Minibinder variants against a DUF4364 domain-containing protein

The target was a DUF4364 domain-containing protein from Eubacteriales, possibly one domain of a longer chain. Its site combined a helical surface bearing aromatic and polar side chains with a neighbouring, largely acidic stretch of strand and loop.

Target sequence: MDNHTFDEGIDPGGLRSRNEIQLLVCYLLSGIDEKITRAQLCEISLDKGLANYFEINQAISDLTANGSVCSDFVDCEEYLSITEKGRSSSKTLESQLPKSIREKAINAAIKMLTLARSKRENTVEVEKLPEGGFNVTFCVSDPKAQLMRLTVFVADEMQVETVKNNFYEDPVKLYSGIIASLTV

Starting minibinder, 90 residues: MEGFYRGLERTLDRAVAAAPPDKREAARKRAVFLKKMAMQFVLHVDLGRAAEDFEQFLGNFAPAIRALEELAGTDTLFPEFRAEKRRHLN

In silico complex, binder last:
Amino acid sequence: MDNHTFDEGIDPGGLRSRNEIQLLVCYLLSGIDEKITRAQLCEISLDKGLANYFEINQAISDLTANGSVCSDFVDCEEYLSITEKGRSSSKTLESQLPKSIREKAINAAIKMLTLARSKRENTVEVEKLPEGGFNVTFCVSDPKAQLMRLTVFVADEMQVETVKNNFYEDPVKLYSGIIASLTV
Amino acid sequence: MEGFYRGLERTLDRAVAAAPPDKREAARKRAVFLKKMAMQFVLHVDLGRAAEDFEQFLGNFAPAIRALEELAGTDTLFPEFRAEKRRHLN
């Protein structure tokens, strides 16, 4: 059994047991009424220092295998959602995690909820160009109107993923920055 | 890490090309998913947030890799890691 419980903050920036990481994933997904991609869950967890890349991806795999998380593969993405079994597991999160980790988890859950809502309203399209490079089109909208459609050239496939991830983290920031740049 | 990504990309692209026509679109979607996860891995290694461990990457995504192998009609996309693993079991 590889799982241990800690009752103090952890310097490496994350949970130290497999069970605690699994509870965290169930907690994060329980706060969302809609699906989120595996890549987004992983990125949020890494940004908030909750787990490393391999720890979070192993937890997702374990939870899918035991029925706590439902995995649905659609259009090149693995979409994750919580099951009733997984929701039961999330009920114990706050009593079993150190205070510093609980604060990080609350912030991560807020960001995940924001991302789930923004995926309905904000999109990225990528077109590979014959001469090399990519056109990346960002669409920012709200429920009633499209606010911006912006296409930029990106030369490098690795940079395409970087700009997509940054956009999804805060699409309004891009729109506001452009408006600020264009107005006095 | 660019060499790892480019080698993985070539391997996945060959698997898609080898898939029967009626399975090729499904294979392409799996390859795109694996490339996205590999790109995320590479970026996090470059940021110091993940160890450079290709074998563990393959283990984390074994179900997706196996799905692509089945669609393409092959059972060994990454033989260099299988051969290396077998040599170390003695």

At the start, the binder's second helix reached from target Phe73 and Asp75 to target Tyr53 and Phe54, where the third helix also made contact. All structures and binding outcomes described here were computed, and none was measured at the bench. Each variant was built on the incumbent, the best design up to that point, and compared with it. All substitutions were in the binder.

Variant 1. Phe41 to Asp and His44 to Leu, both in helix 2, came out behind in the prediction. Phe41 had rested against target Tyr53 and Phe54, while His44 had touched target Leu46 and hydrogen-bonded to Glu43. The variant could not be placed reliably. A carboxylate is plausibly a poor partner for those rings, but either substitution could have been responsible.

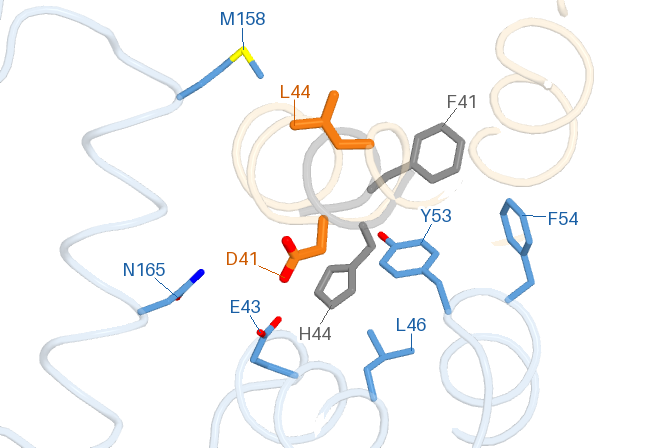
Phe41 to Asp and His44 to Leu overlaid on the incumbent's pose near target Glu43, Leu46, Tyr53 and Phe54, with old side chains gray, new ones orange and target residues blue. Dashes in these pictures mark polar contacts in a single prediction; the text goes by what most predictions agree on, which may be fewer bonds.

Variant 2. With Val32 to Tyr and Phe41 to Ile, again in helix 2, predicted affinity fell. Val32 had contacted Cys76 in a target loop, and the new binding geometry was uncertain. Tyrosine may have crowded that loop, or isoleucine, like aspartate, may have failed to replace the ring of Phe41.

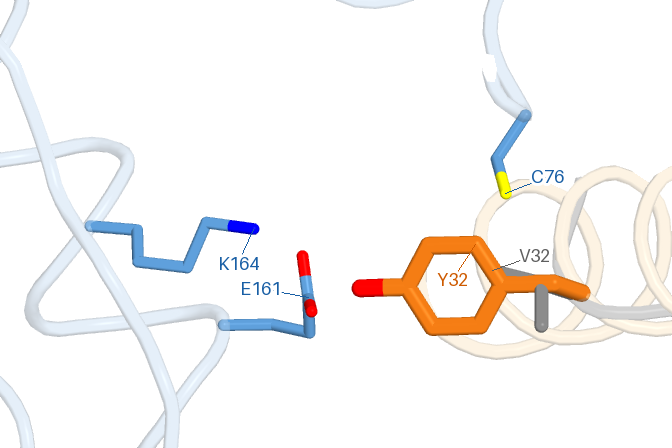
Val32 to Tyr overlaid on the incumbent's pose, with target Cys76, Glu161 and Lys164.

Variant 3. The design carrying Arg30 to Trp and Phe33 to Met was predicted to bind more weakly. Both original helix 2 residues had lain against Phe73 on a target strand, and Phe33 had also reached target Glu78. No dependable pose emerged to show what the replacements did, and the starting design remained the incumbent.

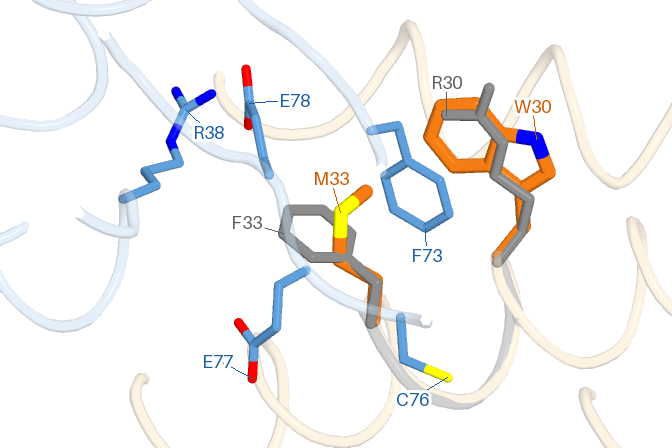
Arg30 to Trp and Phe33 to Met superimposed on the incumbent's pose near target Phe73 and Glu78.

Variant 4. Ala51 to Glu and Phe57 to Trp, in helix 3, came out far ahead in the prediction, and both were carried forward. Phe57 had only grazed target Tyr53 and Phe54, whereas Trp57 packed against Tyr53 and hydrogen-bonded to it. Position 51 stayed at the fringe, and binder His44 lost its hydrogen bond to target Glu43. The indole, with its broader surface and NH donor, seemed the likelier source of the gain, although it was never tested alone.

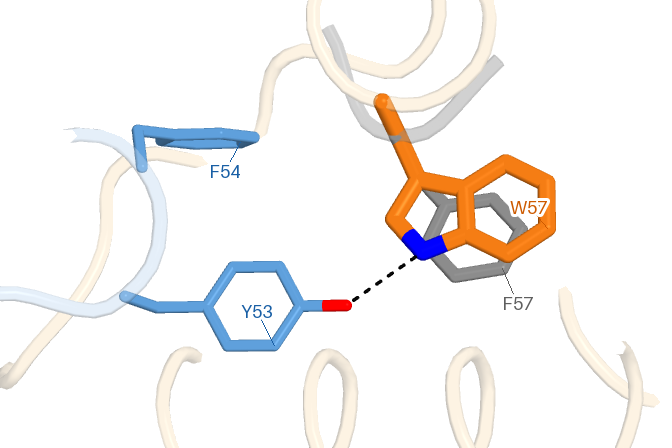
Phe57 to Trp beside target Tyr53 and Phe54.

Variant 5. Met39 to Arg in helix 2 and Asp53 to Gln in helix 3 raised predicted affinity, giving a new incumbent. Met39 by then had no persistent target contact, nor did Arg39. Binder Gln53 lay against target Phe54, as the aspartate had. Nearby, binder Gln56 gained a hydrogen bond to the Phe54 backbone, and binder Asn60 traded a hydrogen bond with target Gln58 for packing. Binder Met37 lost contact with target Arg38, as did Phe41 with target Tyr53. A neutral amide may have suited the ring better than a charge, but the two substitutions were not separated.

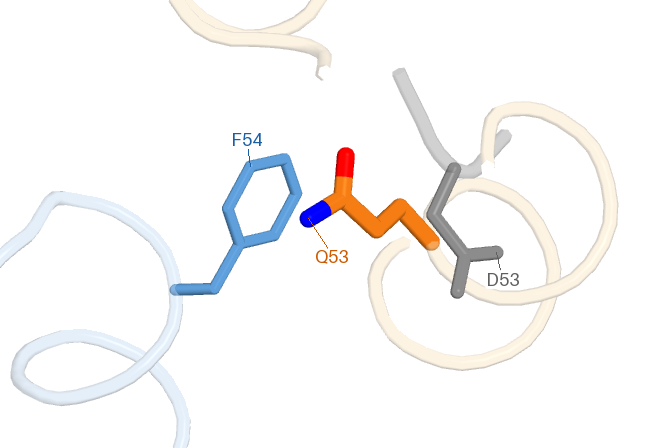
Asp53 to Gln next to target Phe54.

Variant 6. With Met37 to Glu alone, the binder was predicted to bind more tightly and became the incumbent. This helix 2 residue kept the hydrogen bond from its backbone to target Tyr53 and added one from its side chain. Binder Asn60 also reached target Ser61, while binder Gln56 stopped packing against target Phe54. The gain probably reflected a carboxylate accepting a hydrogen bond from the tyrosine hydroxyl, which methionine does poorly.

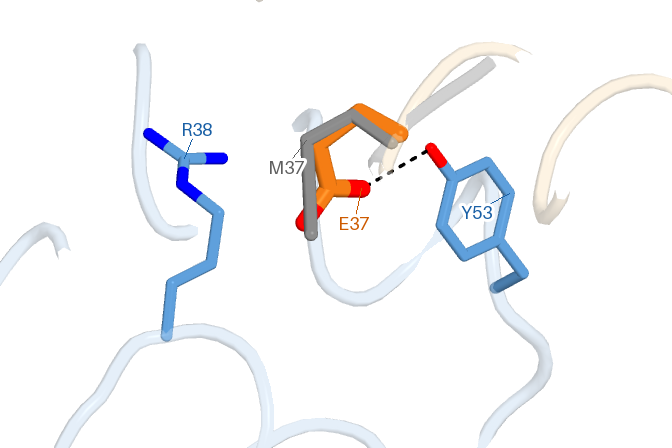
Met37 to Glu with target Arg38 and Tyr53.

Variant 7. Lys36 to Arg and Asn60 to Asp left predicted affinity about the same, and neither was kept. In helix 2, Arg36 preserved the salt bridge to target Glu77 and added a hydrogen bond to the backbone of target Cys76. In helix 3, Asp60 still touched target Asn57 and Ser61, but hydrogen-bonded to the Gln58 backbone in place of packing there. Binder Gln56 lost its bond to Gln58, so gains and losses may have cancelled.

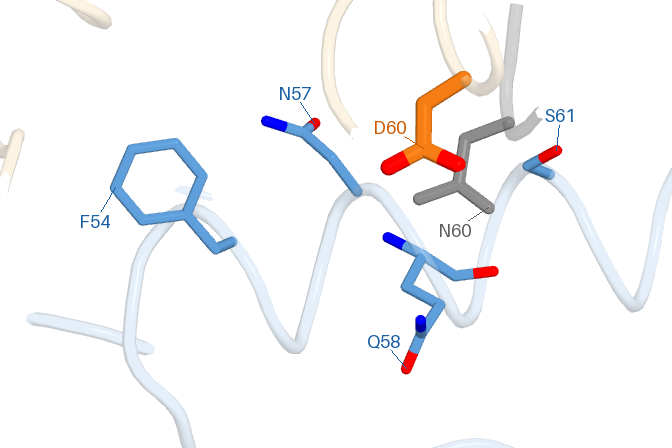
Asn60 to Asp among target Phe54, Asn57, Gln58 and Ser61.

Variant 8. Lys36 to Arg on its own came out level in the prediction and was not adopted. Arginine again paired with target Glu77 and reached the Cys76 backbone. The extra bond brought no evident benefit, suggesting that either positive side chain served this acidic patch.

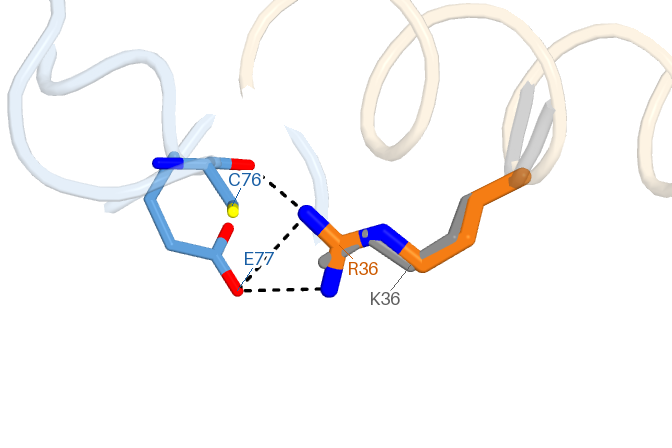
Lys36 to Arg beside target Cys76 and Glu77.

Variant 9. Phe33 to Ala and Gln53 to Ser made predicted affinity fall sharply. Phe33 had covered target Phe73 and Glu78, and Gln53 had leaned on target Phe54. The smaller side chains presumably removed packing in both parts of the site, though the modelled complex was too uncertain to confirm it.

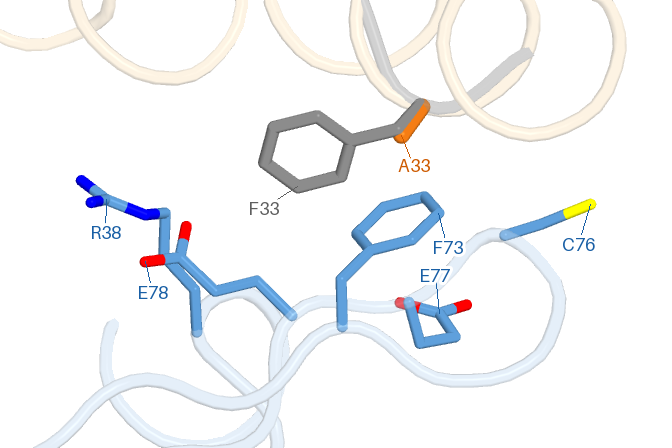
Phe33 to Ala overlaid on the incumbent's pose near target Phe73, Cys76 and Glu78.

Variant 10. Arg30 to Val with Phe61 to Ser came out far behind in the prediction. Arg30 had contacted target Phe73, and Phe61, in helix 3, had sat against target Arg38 and Asn57. The variant had no trustworthy pose. Serine cannot fill the space of a phenyl ring, and valine is short and less suited to helices than arginine, so either could have contributed.

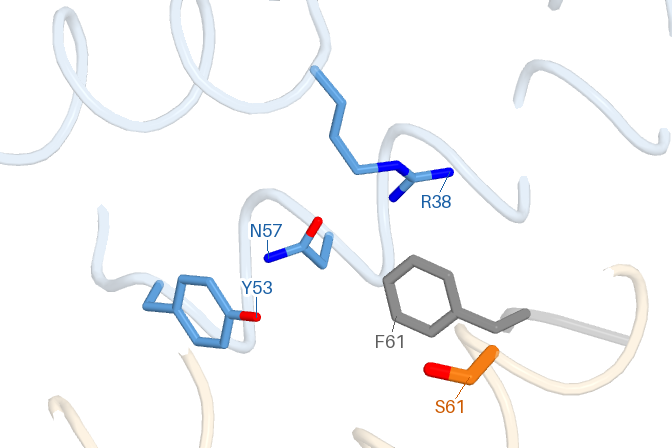
Phe61 to Ser with target Arg38, Tyr53 and Asn57.

Variant 11. The binder with Lys29 to Val and Gln53 to Val was predicted to bind much more weakly. Lys29, in helix 2, had formed a salt bridge with target Asp75 and touched Cys76, while Gln53 had met target Phe54. The new contacts could not be established. Loss of the charge pair was one possible cause, and placing beta-branched residues in both contacting helices was another.

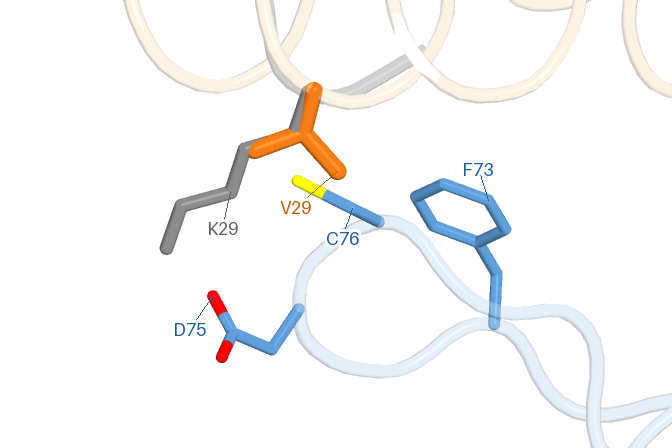
Lys29 to Val superimposed on the incumbent's pose near target Phe73, Asp75 and Cys76.

Variant 12. Phe81 to Met made little difference to predicted affinity, and the incumbent stood. Neither side chain at this helix 4 position touched the target consistently, which probably explained the tolerance. Binder Asn60 lost its packing against target Asn57 at no apparent cost.

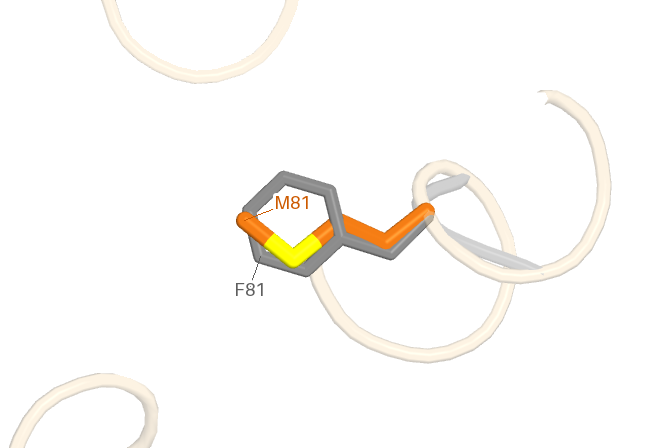
Phe81 to Met with the old binder laid onto the new pose and no target residue close enough to draw.

Variant 13. Gln56 to Ser and Asn60 to His, in helix 3, finished about even with the incumbent in the prediction and were set aside. Ser56 gave up the hydrogen bond to target Gln58. His60 formed one with that residue and packed against target Phe54, Asn57 and Gln58, leaving Ser61. One position may thus have compensated for the other.

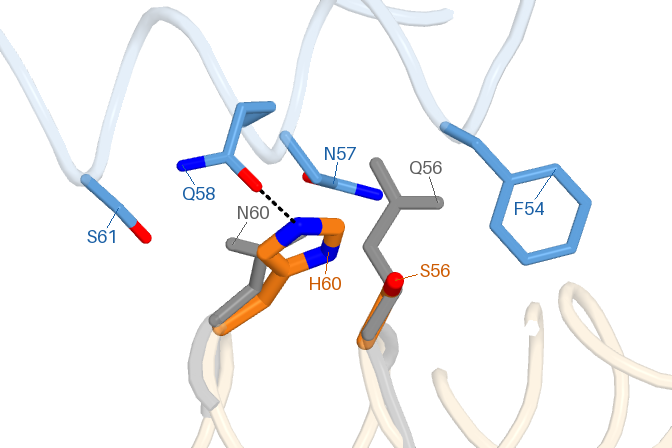
Gln56 to Ser and Asn60 to His facing target Phe54, Asn57, Gln58 and Ser61.

Variant 14. Glu37 to Trp and His44 to Met lowered predicted affinity. Trp37 spread over target Arg38, Ala39, Cys42 and Tyr53 but lacked the glutamate's hydrogen bonds to Tyr53. Met44 touched target Tyr53 and Phe54, where histidine had touched Leu46 and Tyr53. Binder Trp57 also lost both its packing and its hydrogen bond with that tyrosine. The added bulk apparently could not make up for the disrupted network, although the substitutions were only tested together.

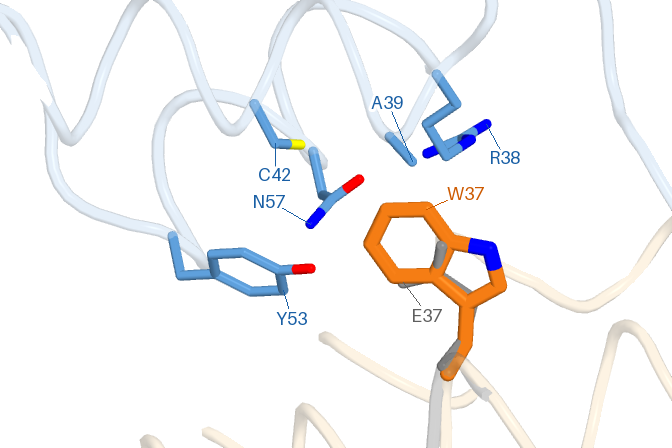
Glu37 to Trp among target Arg38, Ala39, Cys42 and Tyr53.

Variant 15. Asn60 to Tyr was predicted to bind about as tightly as the incumbent and was not retained. Tyr60 lay against target Phe54, Asn57 and Gln58 and hydrogen-bonded to the Phe54 backbone. Meanwhile binder Gln56 lost its bond to target Gln58, and binder Phe61 its contact with target Asn57, which looked like another even exchange.

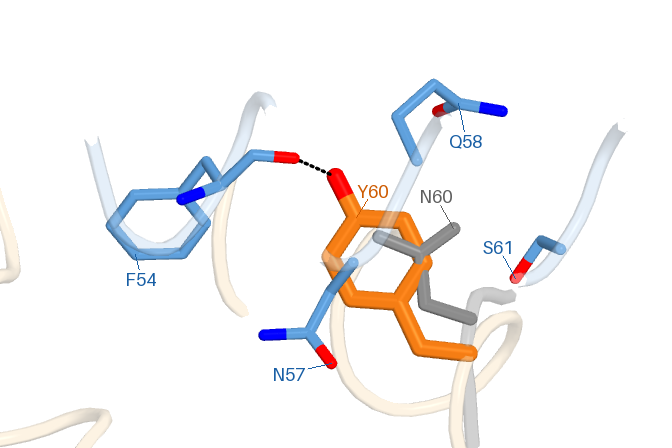
Asn60 to Tyr beside target Phe54, Asn57, Gln58 and Ser61.

Variant 16. Lys36 to Arg with Val45 to Ala left predicted affinity essentially unchanged. Arg36 repeated its salt bridge to target Glu77 and its bond to the Cys76 backbone. Position 45, in a binder loop, only brushed target Phe54 with either side chain, so trimming it probably removed little.

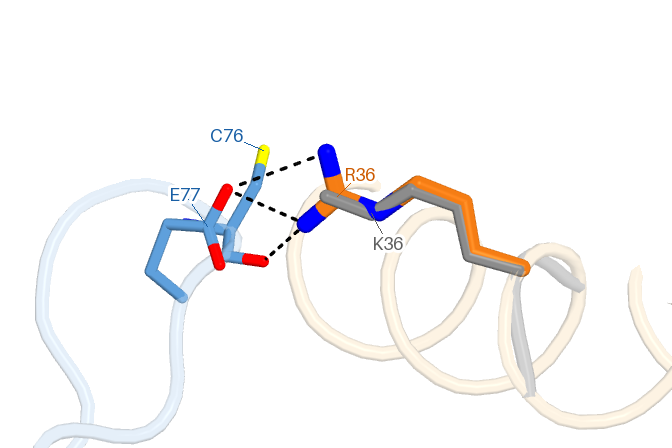
Lys36 to Arg with target Cys76 and Glu77.

The best design overall was variant 6, which was predicted to bind far more tightly than the start. It carried Met37 to Glu, Met39 to Arg, Ala51 to Glu, Asp53 to Gln and Phe57 to Trp.

Final sequence: MEGFYRGLERTLDRAVAAAPPDKREAARKRAVFLKKEARQFVLHVDLGRAEEQFEQWLGNFAPAIRALEELAGTDTLFPEFRAEKRRHLN

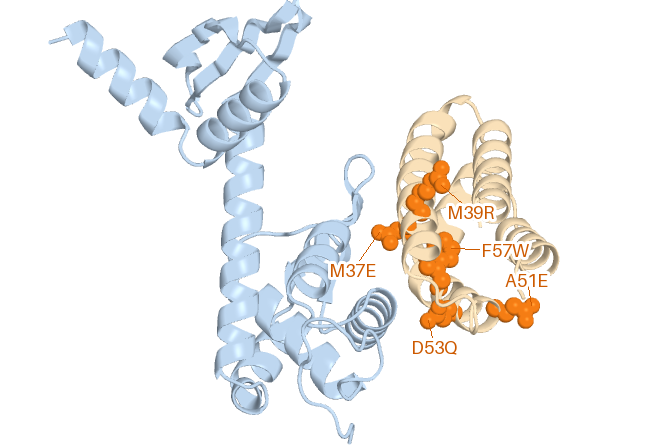
The whole final complex, with the target pale blue, the binder pale orange and side chains that differ from the start as orange spheres.

The predictions favored a binder that met target Tyr53 with both packing and hydrogen bonds. Glu at binder position 37 had the clearest support, while Trp57 and Gln53, the latter against target Phe54, each arrived in a successful pair. Around them, the favored design kept aromatic rings at binder positions 33, 41 and 61, Arg30 against target Phe73, and positive side chains at 29 and 36 opposite target Asp75 and Glu77. Position 36 accepted Lys or Arg, and the substitutions tried at 45, 56, 60 and 81 were tolerated without benefit.

The predictions disfavored variants that removed those aromatic rings, replaced Lys29 or Arg30, shortened Gln53 to Ser or Val, or exchanged the hydrogen bonds at position 37 for bulk. Each of these losses involved paired substitutions, some also at Val32 or His44, so the share belonging to any single position remained uncertain.